Designing a nanobody against a bacterial coiled coil protein

A histidine is the most distinctive residue of this site, the only aromatic ring on a helical surface of aliphatic, polar and charged side chains. It belongs to the target, a coiled coil domain-containing protein from Pseudomonadota.

Target sequence: MELYEEIRKLNDTLKTERDELKLKIHLGKMEAQEEWEKAEQQWQHFKTKAEELGTASKESAQEVGAALKLLGEELGNAFSRIRKSL

Starting nanobody (VHH): QVQLVESGGGLVQAGGSLRLSCAASGIDPDWAVLAWYRQDPGKQRALVARIFASGTTIYDDSVKGRFTISRDNAKNTVHLQMNSLKPEDTAVYYCNAVDLYLLREYWGQGTQVTVSS

Numbering runs sequentially along each chain and follows no antibody scheme. Every structure and outcome here reflects how a prediction model sees the interface, and none comes from an experiment.

In the starting complex, that histidine, H45, meets the binder's W31 in CDR1 and its L100 and Y101 in CDR3. CDR3 also covers a hydrophobic strip formed by target V64, A67, L68, L70 and L71, while CDR2 reaches target L70, E73, E74 and R81. Each trial makes a substitution in the parent sequence, meaning the best design so far, and is judged against it.

1. L103I, in CDR3, sends computed binding down. The leucine rests against target K49, V64, A67 and L68, and isoleucine keeps all but L68. Among other rearrangements, the binder's E105 loses its backbone hydrogen bond to target E63. Branching nearer the backbone may fit this hydrophobic patch less well.

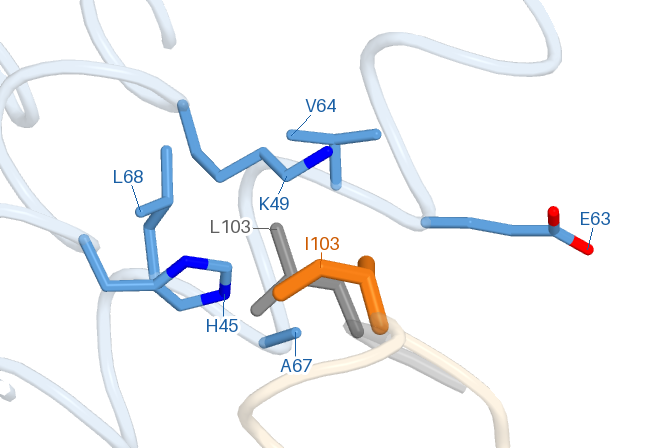
L103I, with the old side chain in gray, the new one in orange and target residues including K49, V64, A67 and L68 in blue. Throughout, dashed lines are the polar contacts of just the one model drawn; a bond that most other predictions lack is treated as absent in the text.

2. V98I, also in CDR3, is predicted to be very harmful. Valine sits against target A67 and L70, whereas the isoleucine variant cannot be placed reliably on the target. With no trustworthy contacts to compare, the cost of one extra carbon goes unexplained.

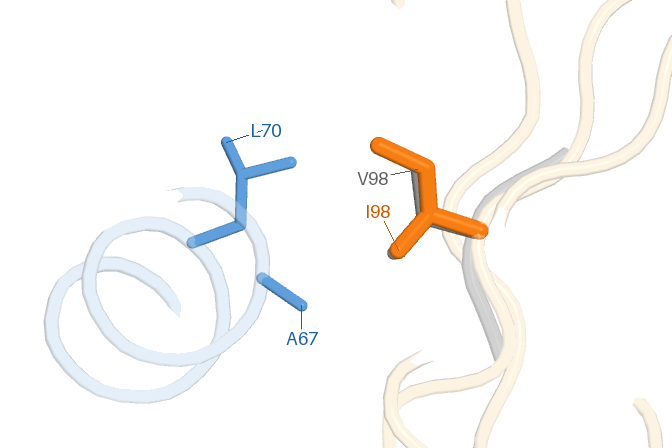
V98I beside target A67 and L70.

3. With Y101N in CDR3, computed binding goes down sharply. Tyrosine lies against target H45 and hydrogen bonds to it through the backbone. The asparagine variant yields no dependable complex, so it is only an inference that the histidine needs a broad ring beside it.

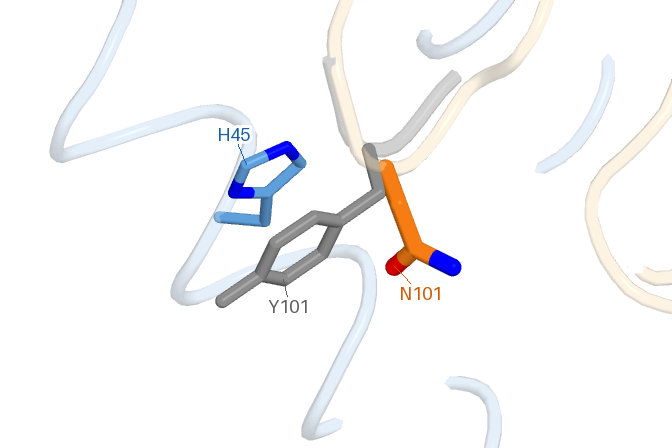
Y101N next to target H45.

4. E105A, near the end of CDR3, is predicted to be helpful. The hydrogen bond to target E63 uses the backbone and survives, so the benefit may come from removing a negative charge near another. In CDR1, D30 also gains a backbone hydrogen bond to target Q42, and W31 now touches target Q41. E105A joins the parent sequence.

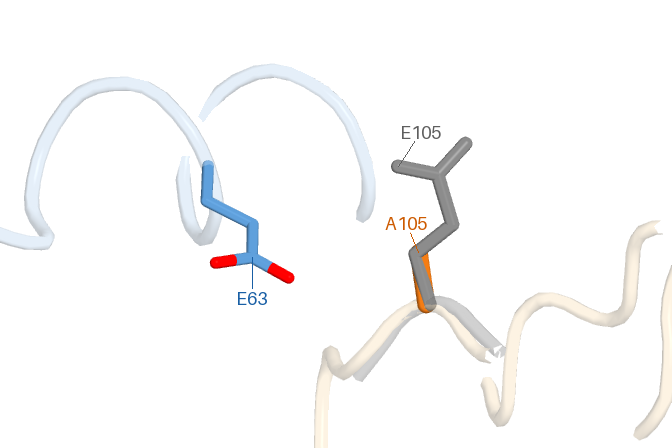
E105A alongside target E63.

5. F52L, in CDR2, takes computed binding far down. The phenyl ring spans target L70, E73 and E74, but leucine reaches only the glutamates. The binder's S54 also loses a hydrogen bond to E74, and D30 its new bond to Q42. Hydrophobic character alone seems insufficient without the ring's reach.

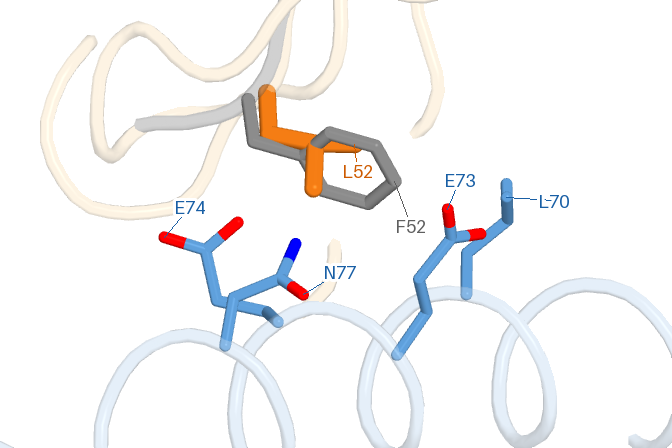
F52L among target L70, E73, E74 and N77.

6. F52K is predicted to do serious harm. Lysine forms a salt bridge with target E73 but gives up the ring's packing, and the backbone bonds from binder A53 to E74 and D30 to Q42 disappear. A charge pair apparently cannot replace that nonpolar contact, even on an acidic surface.

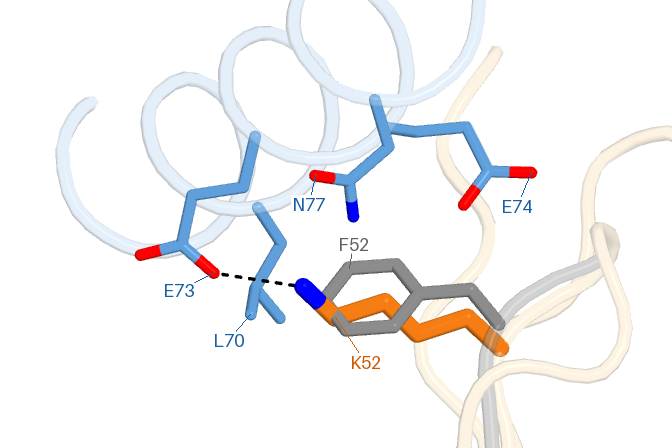
F52K with target L70, E73, E74 and N77.

7. Y101N, now on the parent sequence carrying E105A, drives computed binding steeply down. This time there is a complex to read: asparagine keeps the backbone bond to target H45 but no longer lies against it. The binder's W31 also leaves H45, and D30 loses its bond to Q42. The tyrosine may both cover the histidine and help position CDR1.

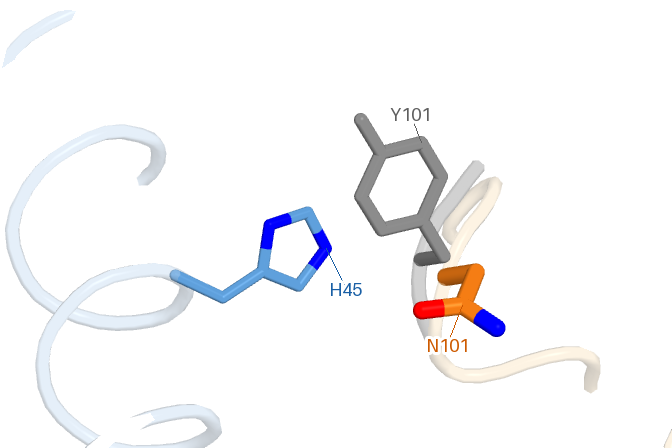
Y101N and target H45 in close-up.

8. For L100W in CDR3, the predicted harm is large. Leucine nestles against target L70, L71 and E74 while its backbone bonds to H45. Tryptophan touches Q42, L71, E74 and L75 and hydrogen bonds to E74, but the nanobody shifts, and both this position and W31 lose H45. The indole is probably too bulky for the original arrangement.

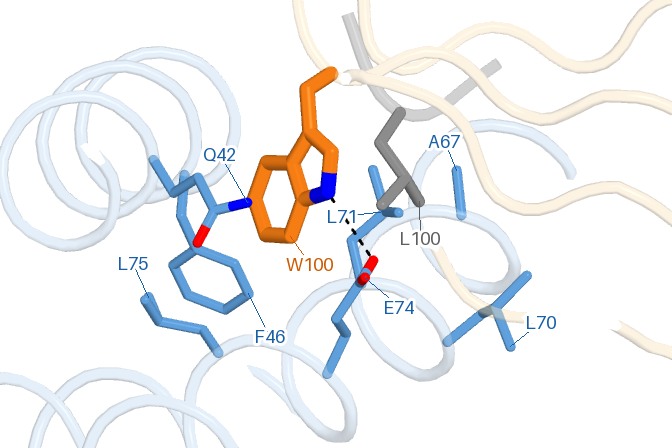
L100W surrounded by target residues including Q42, L70, L71, E74 and L75.

9. V98W brings computed binding down. Tryptophan keeps valine's contacts with target A67 and L70 and adds E63 and A66. However, binder L100 loses target E74, L103 loses L68, and D30 loses Q42. The larger side chain seems to gain surface at its neighbors' expense.

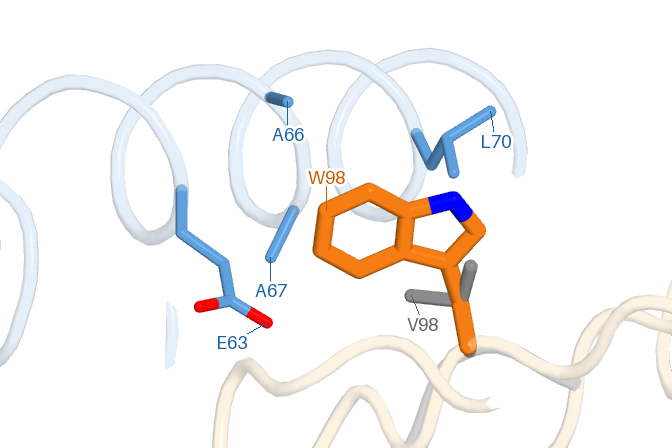
V98W against target E63, A66, A67 and L70.

10. R50L, in CDR2, is predicted to be strongly harmful. Arginine leans on target L70, which leucine only grazes, and the backbone bonds from binder A53 to E74 and D30 to Q42 are lost. Arginine's long side chain can serve as a packing surface, and its reach or its charge may matter here.

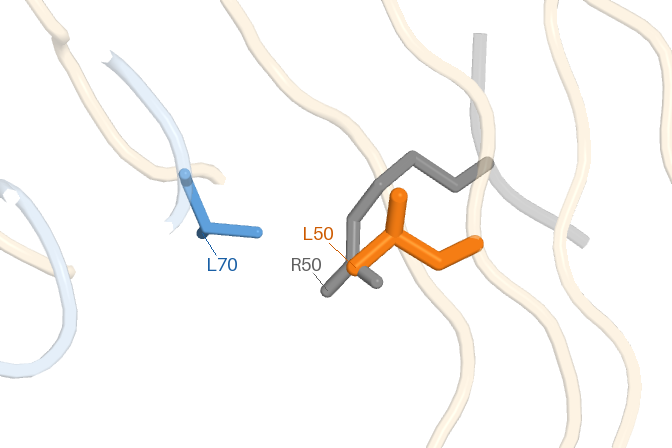
R50L near target L70.

11. L100F leaves computed binding about level. Phenylalanine preserves the backbone bond to target H45 and the contacts with L70, L71 and E74, while binder V33 picks up L70. The site apparently has room for a phenyl ring, unlike an indole. Without a clear gain, the parent sequence keeps leucine.

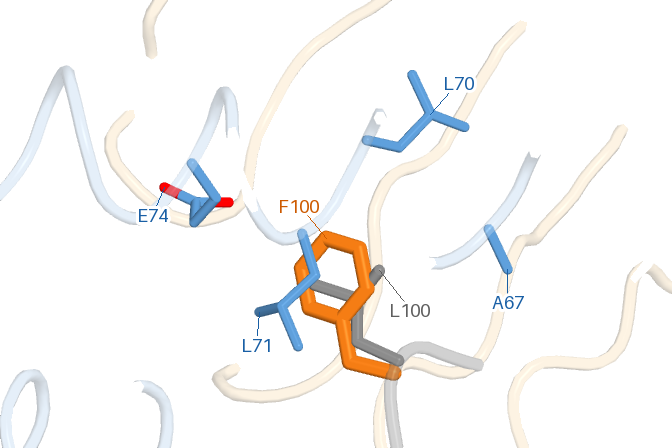
L100F amid target A67, L70, L71 and E74.

12. V98I, this time alongside E105A, sends computed binding a long way down. Isoleucine touches target A67 and L70 just as valine does, so the contacts offer no explanation. Size alone is an unlikely cause, since the much larger tryptophan costs less.

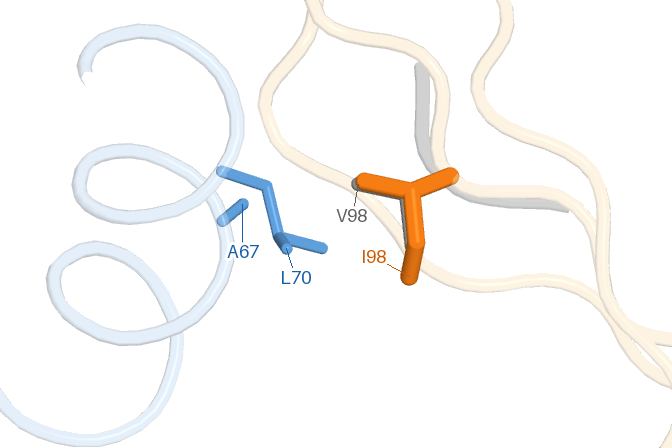
V98I shown with target A67 and L70.

13. T56S, in CDR2, is predicted to be harmless but brings no clear benefit. Threonine only brushes target N77, and serine brushes N77 and R81. The methyl group seems to matter little at this edge of the interface, and threonine stays.

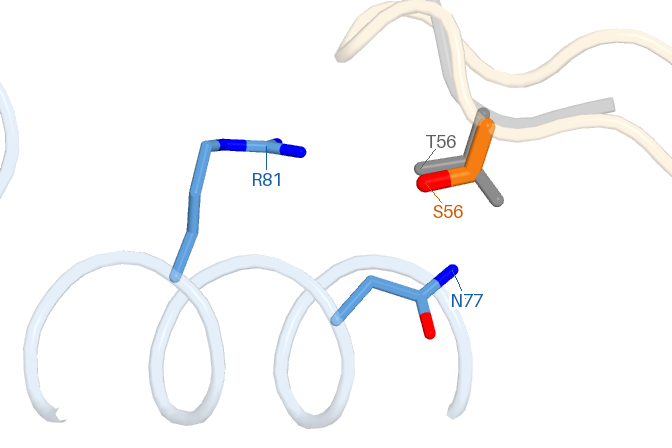
T56S beside target N77 and R81.

14. After A105S, computed binding is essentially unchanged. Serine makes the same backbone bond to target E63 as alanine, which fits the idea that a small, uncharged residue suffices here. The parent sequence retains alanine.

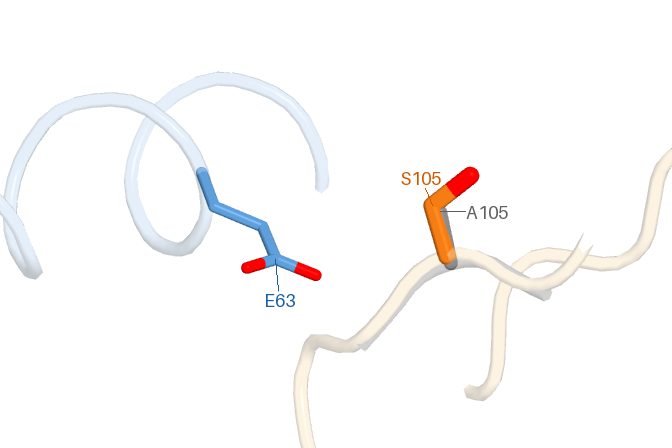
A105S next to target E63.

15. With S54G in CDR2, computed binding goes up. Glycine gives up serine's side-chain hydrogen bonds to target E74 and R81 and keeps the backbone bond to E74, so the contacts do not account for the gain. Perhaps glycine lets the loop turn with less strain, while exposed hydrogen bonds contribute little. S54G is carried forward.

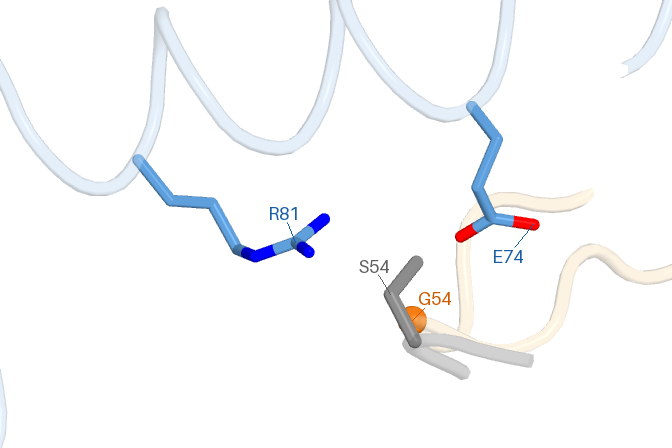
S54G with target E74 and R81.

16. F52N is predicted to be harmful. Asparagine loses target L70 and only skims E73, E74 and N77. Binder R50 gains a salt bridge with E73, but T56 loses its packing against N77, as does L100 against E74. The missing ring is again the likely cause.

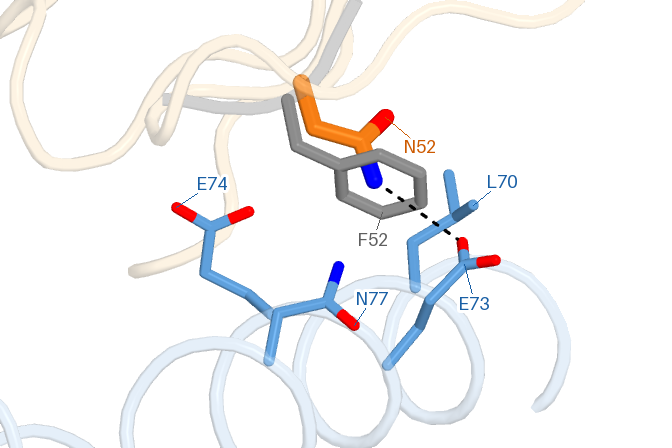
F52N facing target L70, E73, E74 and N77.

The best design overall is E105A+S54G, with a confidently modelled interface and computed binding far above that of the starting nanobody.

Final sequence: QVQLVESGGGLVQAGGSLRLSCAASGIDPDWAVLAWYRQDPGKQRALVARIFAGGTTIYDDSVKGRFTISRDNAKNTVHLQMNSLKPEDTAVYYCNAVDLYLLRAYWGQGTQVTVSS

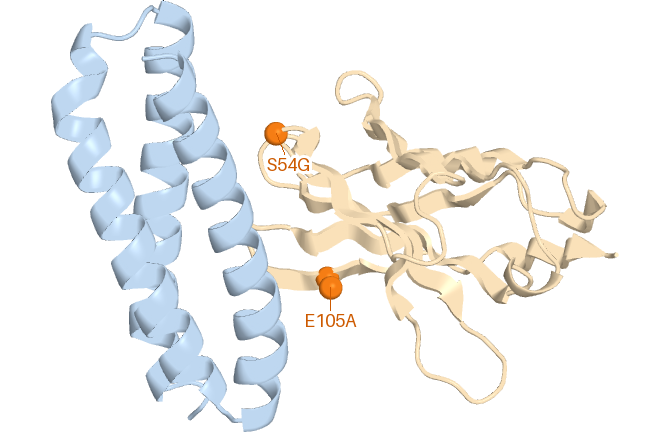
The whole final complex, with the target in pale blue, the binder in pale orange and E105A+S54G as orange spheres.

For this target, the predictions favor a binder that covers the hydrophobic strip and surrounds H45. In CDR3, that means valine at 98, leucine or phenylalanine at 100, tyrosine at 101 and leucine at 103, with the backbone at 100 and 101 bonded to the histidine. In CDR2, they favor R50 and the F52 ring against target L70, and backbone bonds from 53 and 54 to target E74. The final model also has binder W31 against H45 and D30 in a salt bridge with target K38, though neither position is varied.

Small side chains are preferred where the backbone makes the contact: glycine at binder position 54, and alanine or serine over glutamate at 105, although the bond from 105 to E63 is not seen in the final model. The predictions argue against trading the rings at 52 and 101 for the nonaromatic residues tried, and against leucine at 50, isoleucine at 98 or 103, and tryptophan at 98 or 100.